# Reading a nanobody interface on HapK

The target is the REDY-like protein HapK from an Actinomycetes bacterium, and the binder is a nanobody of 119 residues. All structures here are computer predictions, and every outcome comes from evaluating a predicted interface rather than from measurement.

Target sequence: MKIFVLYRLKDGVSFDTYKRWSLGEDQPTLRVHTDVARFSVYATTAADASTAPYDVVEEIEVADLEAWTRVTESSDVKALGPAFEGFVDPDSVCILLGEEIAE

Starting nanobody: QVQLVESGGGLVQAGGSLRLSCAASGSIFSAADVGWYRQAPGKQRELVAAISSDGDTEYADSVKGRFTISRDNAKNTVYLQMNSLKPGDTAVYYCNLEIRLRFVELAYWGQGTQVTVSS

Computed backbone of the complex, before any changes:
Amino acid sequence: MKIFVLYRLKDGVSFDTYKRWSLGEDQPTLRVHTDVARFSVYATTAADASTAPYDVVEEIEVADLEAWTRVTESSDVKALGPAFEGFVDPDSVCILLGEEIAE
Amino acid sequence: QVQLVESGGGLVQAGGSLRLSCAASGSIFSAADVGWYRQAPGKQRELVAAISSDGDTEYADSVKGRFTISRDNAKNTVYLQMNSLKPGDTAVYYCNLEIRLRFVELAYWGQGTQVTVSS
């Protein structure tokens, strides 16, 4: 199953500082968990002249939410919480559970 | 969209028993903490019983020894067995499901089922 996590960074947060944390800490920590089949992080912008509702989209692939919960409740992933909360506007966070539309 | 559907409410005499059921749609049930709350007219909604994704249970003092919460993850269903019912147990009973995803806590509620205990 897919999990999409969408959010804005807080005003005043440097995107380069977020990017260094994402590449150096967040992504490597999550990718060591065998329950995580995919973890990809995208910087996003609006295709038109409007303000984008989200700065970042995370794409996560796990077998099920039980597998994802095992990952997020691990001590190494929990340790990411303070930094995530420091970068991310909490009111912007949107979580989508995706099933591929396929035959 | 997660939907919670309660059933098993009704009218029962004091000392009687009822079993409430709550069926969850979607894929999040087995990873979630689930529980039962109740609200009597003019009162605040209060916790009755909860069961974690790991199976740990919690009960309000007023129902300990009389009520038993259980879950069946294969059926995406939580149950509340209510024994030795008292008129004071009369309330609307709500199913609740809570899950934490990517440091975000999500909560879902059912529509409620009426339990009326006559003396």
């Amino acid at each position: 199953m897919k999990i999409f996590v969408l959010y804005r960074l807080k005003d005043g947060v440097s995107f380069d500082t977020y990017k260094r944390w994402s590449l150096g800490e967040d992504q490597p920590t999550l990718r060591v968990h065998t329950d995580v089949a995919r973890f990809s992080v995208y910087a996003t912008t609006a295709a038109d002249a409007s303000t984008a509702p989200y700065d970042v989209v995370e794409e996560i692939e796990v077998a099920d939410l039980e597998a994802w919960t095992r990952v997020t409740e691990s001590s190494d992933v929990k340790a990411l919480g303070p930094a995530f909360e420091g970068f991310v506007d909490p009111d912007s966070v949107c979580i989508l559970l995706g099933e591929e539309i396929a035959e | 969209q997660v939907q919670l559907v309660e059933s098993g409410g009704g009218l029962v005499q004091a000392g009687g028993s009822l079993r409430l059921s709550c069926a969850a749609s979607g894929s999040i049930f087995s990873a979630a903490d689930v529980g039962w709350y109740r609200q009597a007219p003019g009162k605040q909604r209060e916790l009755v019983a909860a069961i974690s994704s790991d199976g740990d249970t919690e009960y309000a003092d007023s129902v300990k020894g009389r009520f038993t919460i259980s879950r069946d993850n294969a059926k995406n269903t939580v149950y509340l067995q209510m024994n030795s019912l008292k008129p004071g147990d009369t309330a609307v009973y709500y199913c609740n499901l809570e899950i934490r995803l990517r440091f975000v806590e999500l909560a879902y509620w059912g529509q409620g089922t009426q339990v009326t205990v006559s003396s």

Residues are numbered sequentially along each chain, without an antibody numbering scheme.

The starting design sits on the target through two loops. In CDR1, Ile28, Ser30 and Ala31 meet a target helix at Leu65 and Glu66, with Ser30 hydrogen-bonding to Glu66. In CDR3, Arg102 lies against the target's Val5 and Phe84 and forms salt bridges with its Asp26 and Glu58. Next door, Phe103 rests on the target's helical residues Val77, Leu80, Gly81 and Phe84. The binder's Leu101 and Val104 touch Ile95 on a target strand, and Val104 also reaches Val93.

## Step 1: Positions 28, 31 and 100

With leucine in place of Ile28 and glycine in place of Ala31 in CDR1, and valine in place of Arg100 in CDR3, the modelled interaction gets stronger.

Leu28 only grazes the target's Leu65 and Leu97, where isoleucine sat against Leu65. Gly31 gives up alanine's contacts with Leu65 and Glu66, but its backbone hydrogen-bonds to the target's Thr69. Position 100 stays at the fringe. The binder's Ile99 also settles against Thr69, while Ser30 loses its hydrogen bond. Glycine may let the loop approach the helix more closely, though no single edit can take the credit. All three are carried forward.

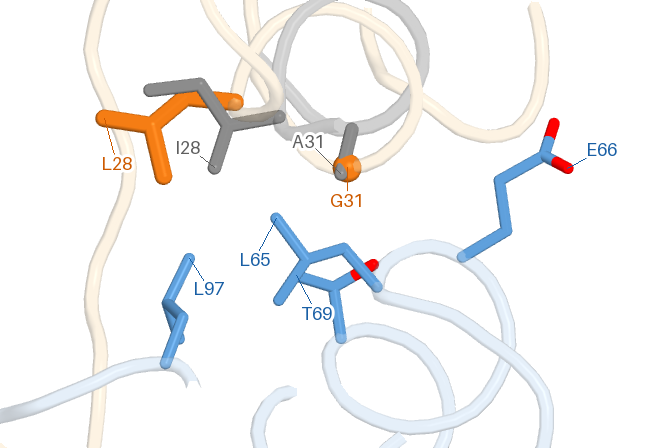
Glycine in place of Ala31 and leucine in place of Ile28, with old side chains gray, new ones orange, and the target's Leu65, Glu66, Thr69 and Leu97 blue. In every panel, a dashed line is a polar contact in that particular model; the text counts only contacts that most of the models share.

## Step 2: Position 31

Methionine in place of Gly31 weakens the modelled interaction relative to the best design so far.

The new side chain lies against the target's Leu65, Glu66 and Thr69, but the backbone hydrogen bond disappears. The binder's Ile99 also leaves Thr69, and Val104 leaves Ile95. Bulk here probably holds the loop away from the helix, so glycine stays.

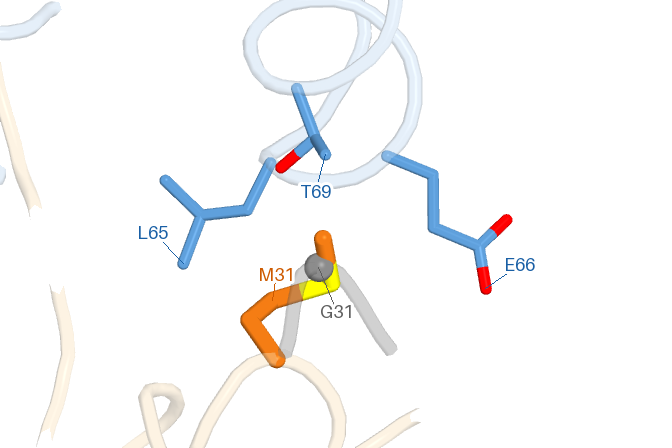
Methionine in place of Gly31, beside the target's Leu65, Glu66 and Thr69.

## Step 3: Positions 54, 101 and 103

This step puts glycine in place of Asp54 in CDR2, alanine in place of Leu101 and valine in place of Phe103. The modelled interaction becomes much weaker.

No reliable pose emerges. Asp54 only brushed the target's Arg70, whereas Leu101 covered Ile95 and Phe103 covered the patch from Val77 to Phe84. Shrinking these hydrophobic side chains is a plausible cause, but the effects cannot be separated. None of the edits is kept.

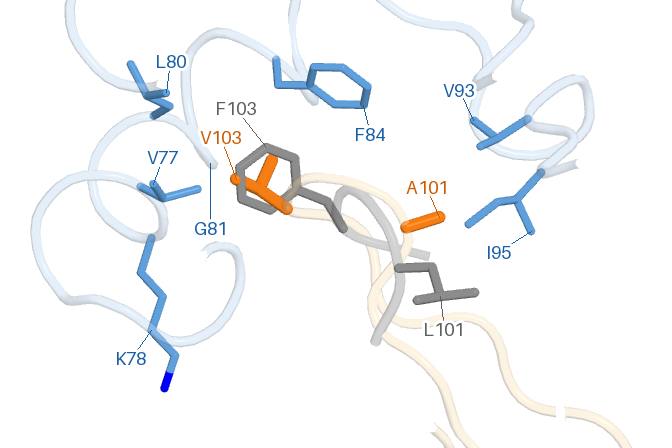
Valine in place of Phe103 and alanine in place of Leu101, with target residues including Val77, Phe84 and Ile95.

## Step 4: Position 100

Isoleucine in place of Val100 leaves the modelled interaction about the same.

Either side chain just skims the target's Thr72, so the extra carbon seems to have nothing to fill. Valine remains.

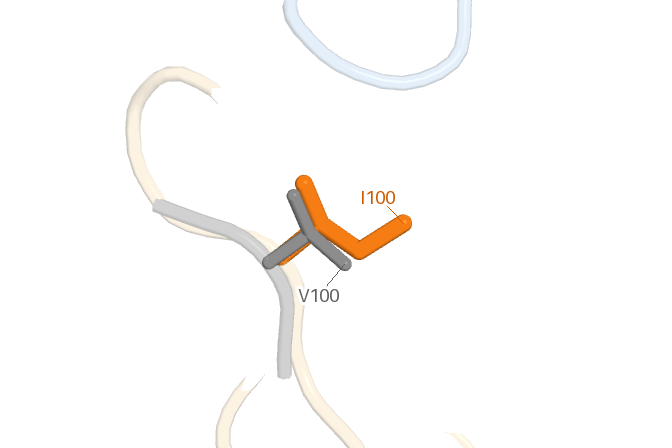
Isoleucine in place of Val100, with no target residue near enough to draw.

## Step 5: Position 106

Tyrosine in place of Leu106, in CDR3, strengthens the modelled interaction.

Leucine had no consistent contact with the target, but tyrosine reaches its Ile95. The broad ring probably buries more of this hydrophobic strand residue, outweighing the loss of contact between the binder's Ile99 and Thr69. Tyr106 joins the best design so far.

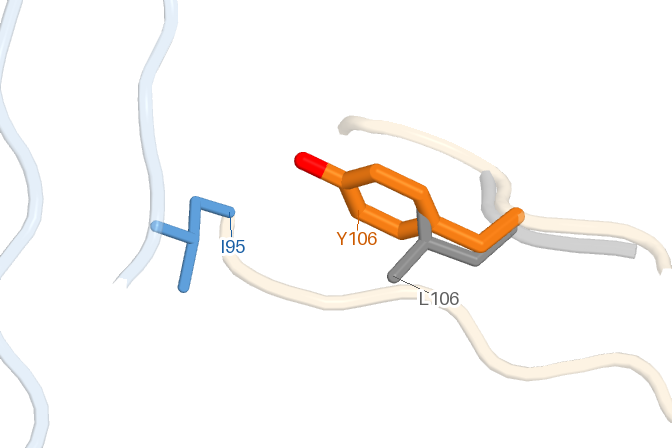
Tyrosine in place of Leu106, with the target's Ile95.

## Step 6: Positions 31, 53 and 101

Tyrosine in place of Gly31, histidine in place of Ser53 in CDR2 and threonine in place of Leu101 together make the modelled interaction far weaker.

The binder can no longer be placed with confidence. A ring at 31 could crowd the backbone's bond to the target's Thr69, and threonine offers Ile95 less hydrophobic surface than leucine. Ser53 had only a light touch on Glu66 and Thr69, and histidine's share in the outcome is unknown. All three edits are dropped.

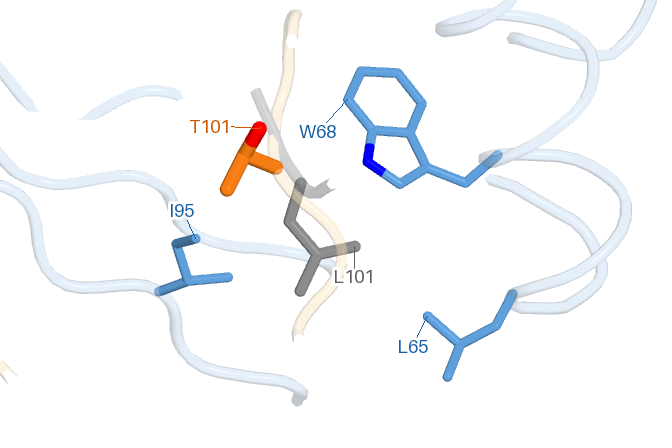
Threonine in place of Leu101, near the target's Leu65, Trp68 and Ile95.

## Step 7: Position 103

With methionine in place of Phe103, the modelled interaction hardly changes.

Methionine covers the same target residues: Val77, Leu80, Gly81 and Phe84. Nearby, the binder's Ile99 picks up Leu65 and Thr69, the Val100 backbone hydrogen-bonds to Thr72, and Val104 lets go of Val93. The patch appears to accept a large hydrophobic side chain with or without a ring. Phenylalanine is retained.

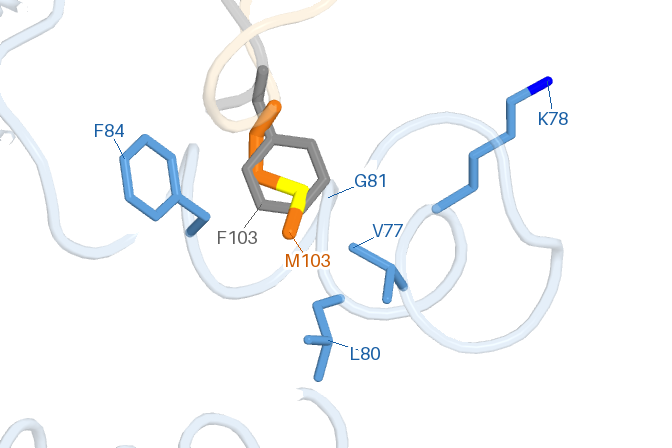
Methionine in place of Phe103, with the target's Val77, Lys78, Leu80, Gly81 and Phe84.

## Step 8: Position 100

Serine in place of Val100 makes no appreciable difference to the modelled interaction.

Serine also just grazes the target's Thr72, and a hydrogen bond from the binder's framework residue Asn73 to the target's Glu66 is lost without evident cost. Position 100 seems too peripheral for polarity to matter much. Valine stays.

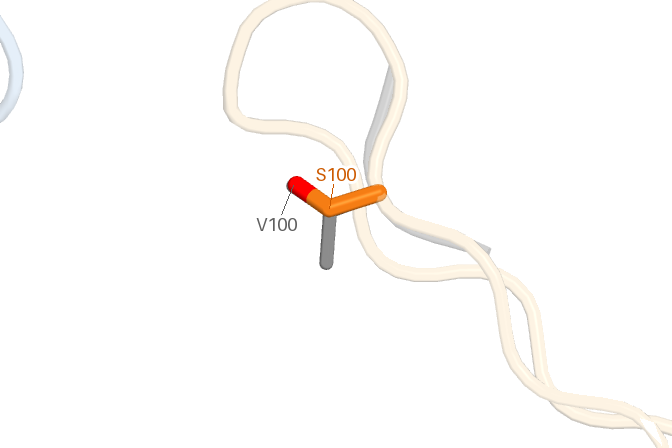
Serine in place of Val100, with no target residue within drawing range.

## Step 9: Position 27

The modelled interaction holds roughly steady with alanine in place of Ser27 in CDR1.

Both residues make only glancing contact with the target's Leu65 and Leu97, which suggests that the hydroxyl does little at the interface. The edit is not adopted.

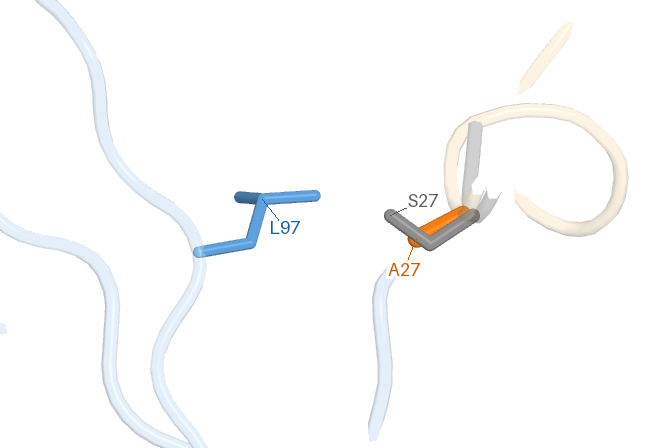
Alanine in place of Ser27, near the target's Leu97.

## Step 10: Position 31

Tryptophan in place of Gly31 weakens the modelled interaction sharply.

There is no dependable pose from which to read new contacts. This time the edit stands alone, and it fits the results with methionine and tyrosine: where the backbone meets the target's Thr69, there seems to be little room for a side chain. Glycine is kept.

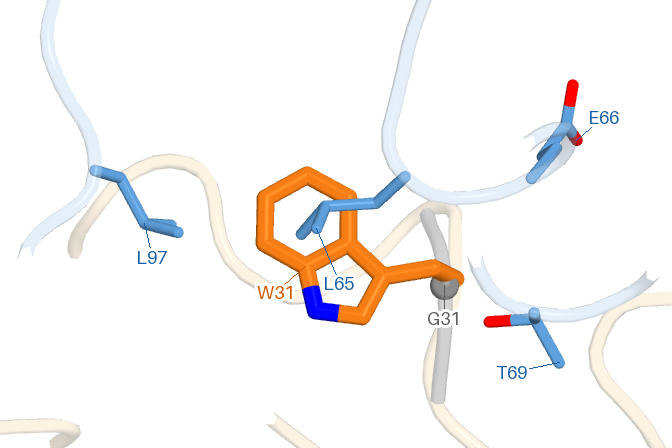
Tryptophan in place of Gly31, laid onto the earlier design's pose, with the target's Leu65, Glu66, Thr69 and Leu97.

## Step 11: Position 53

Asparagine in place of Ser53 gives a modelled interaction of similar strength.

Serine's faint contacts with the target's Glu66 and Thr69 give way to a hydrogen bond with its Glu73. Such a bond may gain little because it replaces bonds that both partners could make with water. Serine remains.

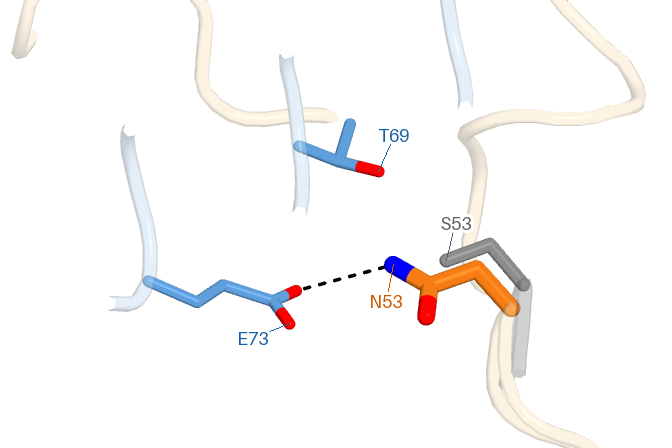
Asparagine in place of Ser53, with the target's Thr69 and Glu73.

## Step 12: Position 102

With tyrosine in place of Arg102, the modelled interaction gets weaker.

Tyrosine keeps the contacts with the target's Val5 and Phe84 and adds packing against Leu30, Glu58 and Trp68. However, the salt bridges to Asp26 and Glu58 become hydrogen bonds from a neutral side chain. Elsewhere, the binder's Asp54 and Ile99 gain contacts while Tyr106 leaves Ile95. Extra packing apparently cannot replace a positive charge beside these acids, and arginine stays.

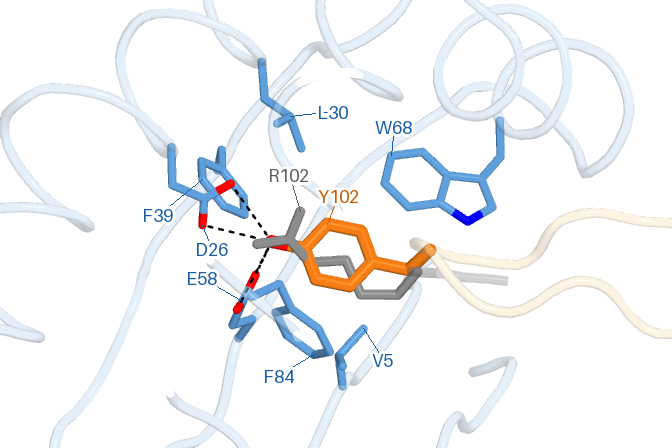
Tyrosine in place of Arg102, among target residues including Asp26, Glu58, Trp68 and Phe84.

## Step 13: Positions 53, 102 and 103

Combining proline in place of Ser53, methionine in place of Arg102 and tyrosine in place of Phe103 yields a weaker modelled interaction.

Pro53 rests on the target's Glu66. Tyr103 keeps phenylalanine's patch, reaches Leu30 and hydrogen-bonds to Asp26. Met102 touches Val5, Phe84 and Ile95 but cannot form salt bridges. The missing charge is a likely cause, although the other edits and shifts in surrounding contacts cloud the picture. The set is discarded.

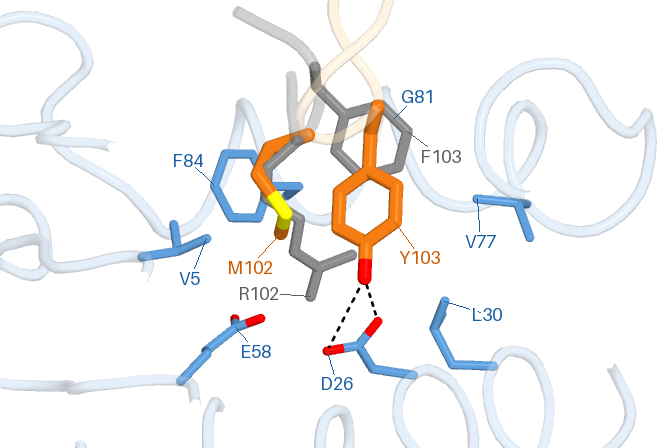
Tyrosine in place of Phe103 and methionine in place of Arg102, with target residues including Asp26, Glu58 and Phe84.

## Step 14: Position 102

Lysine in place of Arg102 makes the modelled interaction weaker.

The salt bridges to the target's Asp26 and Glu58 survive, as does the contact with Val5, but lysine touches Trp68 instead of Phe84. Charge alone therefore seems insufficient. Arginine's longer reach and flat guanidinium group may let it engage the acids and Phe84 together, and it is retained.

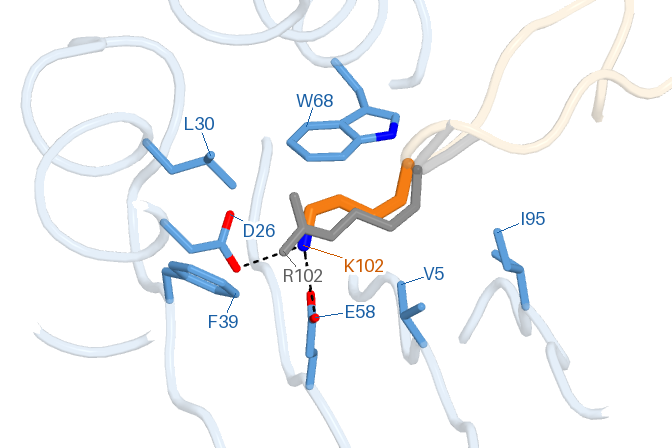
Lysine in place of Arg102, with target residues including Val5, Asp26, Glu58 and Trp68.

## Step 15: Position 102

For valine in place of Arg102, the modelled interaction is far weaker.

Valine touches the target's Val5, Phe84 and Ile95 but leaves Asp26 and Glu58 without their salt bridges. The binder's Ile99 and Val100 gain contacts, while its Asn73 and Val104 lose some. Lacking both charge and length may explain why valine fares worse than tyrosine or lysine. The edit is rejected.

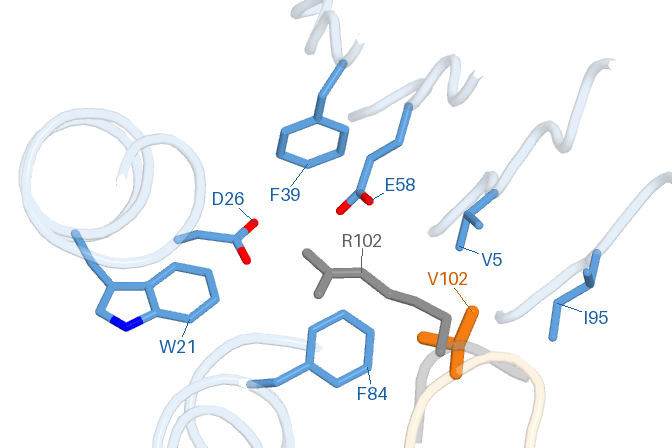
Valine in place of Arg102, with target residues including Val5, Asp26, Glu58 and Phe84.

## Step 16: Position 101

Glutamate in place of Leu101 greatly weakens the modelled interaction.

The prediction settles on no trustworthy pose. Leucine lay against the target's Ile95, and burying a carboxylate there would probably be costly. Alanine and threonine, though tried only alongside other edits, also fit a need for a sizeable nonpolar side chain. Leucine stays.

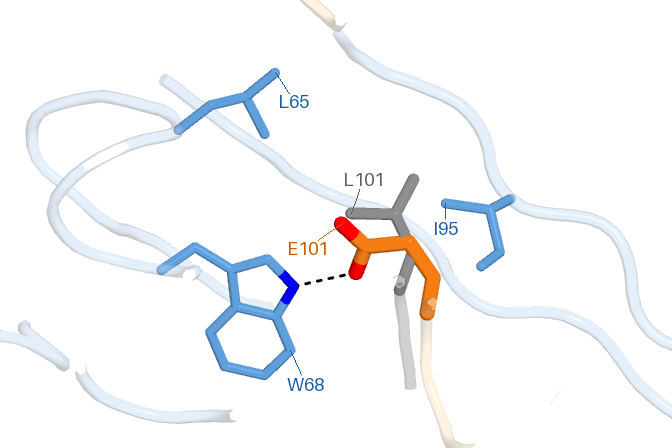
Glutamate in place of Leu101, near the target's Leu65, Trp68 and Ile95.

## Step 17: Position 53

When tyrosine goes in place of Ser53, the modelled interaction gets stronger.

Where serine hardly reached the helix, tyrosine lies against the target's Glu66, Thr69 and Arg70, although the binder's Asn73 loses its hydrogen bond to Glu66. The ring can cover the carbon-rich parts of these polar side chains, probably burying more surface than serine or asparagine could. Histidine and proline came with other edits and offer no clean comparison. Tyr53 is carried forward.

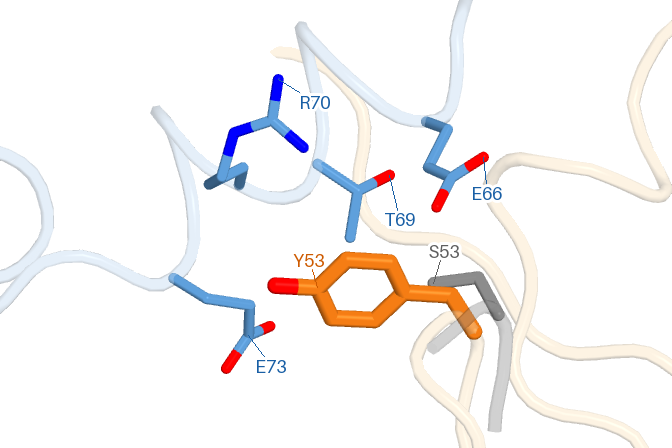
Tyrosine in place of Ser53, with the target's Glu66, Thr69, Arg70 and Glu73.

## Step 18: Position 58

Aspartate in place of the binder's Glu58, in CDR2, leaves the modelled interaction essentially unchanged.

Neither acid makes lasting contact with the target, so shortening the side chain presumably alters little. Glutamate is kept.

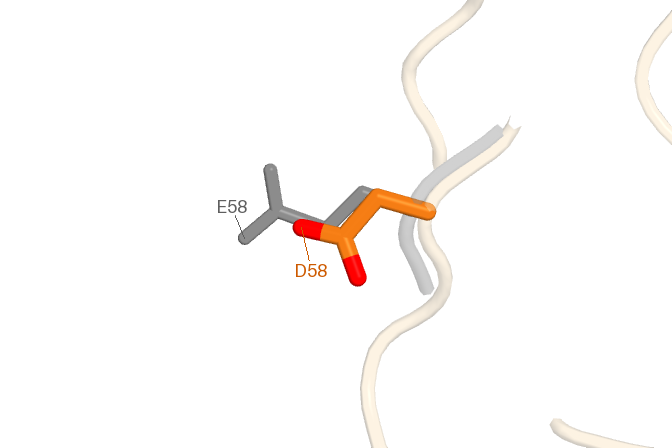
Aspartate in place of the binder's Glu58, with no target residue close enough to show.

## The resulting design

The best design overall comes from step 17 and differs from the start at Leu28, Gly31, Tyr53, Val100 and Tyr106. Its interface is predicted with confidence, and its modelled interaction is far stronger than the starting design's.

Final nanobody: QVQLVESGGGLVQAGGSLRLSCAASGSLFSGADVGWYRQAPGKQRELVAAISYDGDTEYADSVKGRFTISRDNAKNTVYLQMNSLKPGDTAVYYCNLEIVLRFVEYAYWGQGTQVTVSS

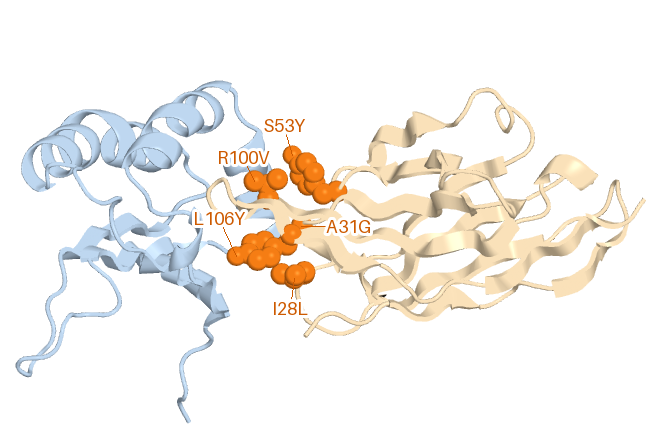
The whole final complex, with the target pale blue, the binder pale orange and side chains that differ from the start as orange spheres.

## What this target wants from a binder

The predictions favor a CDR3 that sets a positive charge among hydrophobic side chains. Arginine at 102 pairs with the target's Asp26 and Glu58 while lying against Val5 and Phe84, and no replacement tried matches it. Position 103 suits a large nonpolar residue, phenylalanine or methionine, over the patch from Val77 to Phe84. Leucine at 101 and tyrosine at 106 cover the target's Ile95, while Val104 meets Val93.

Along the target helix that holds Glu66, Thr69 and Arg70, the models prefer glycine at binder position 31, close enough for a backbone hydrogen bond, and tyrosine at 53 for broad packing. Binder positions 27, 58 and 100 tolerate the modest edits tried.

The predictions argue against bulk at 31, a negative charge at 101, and giving up arginine at 102, even for lysine. Shrinking the hydrophobic side chains at 101 and 103 also looks risky, though that evidence comes only from combined edits.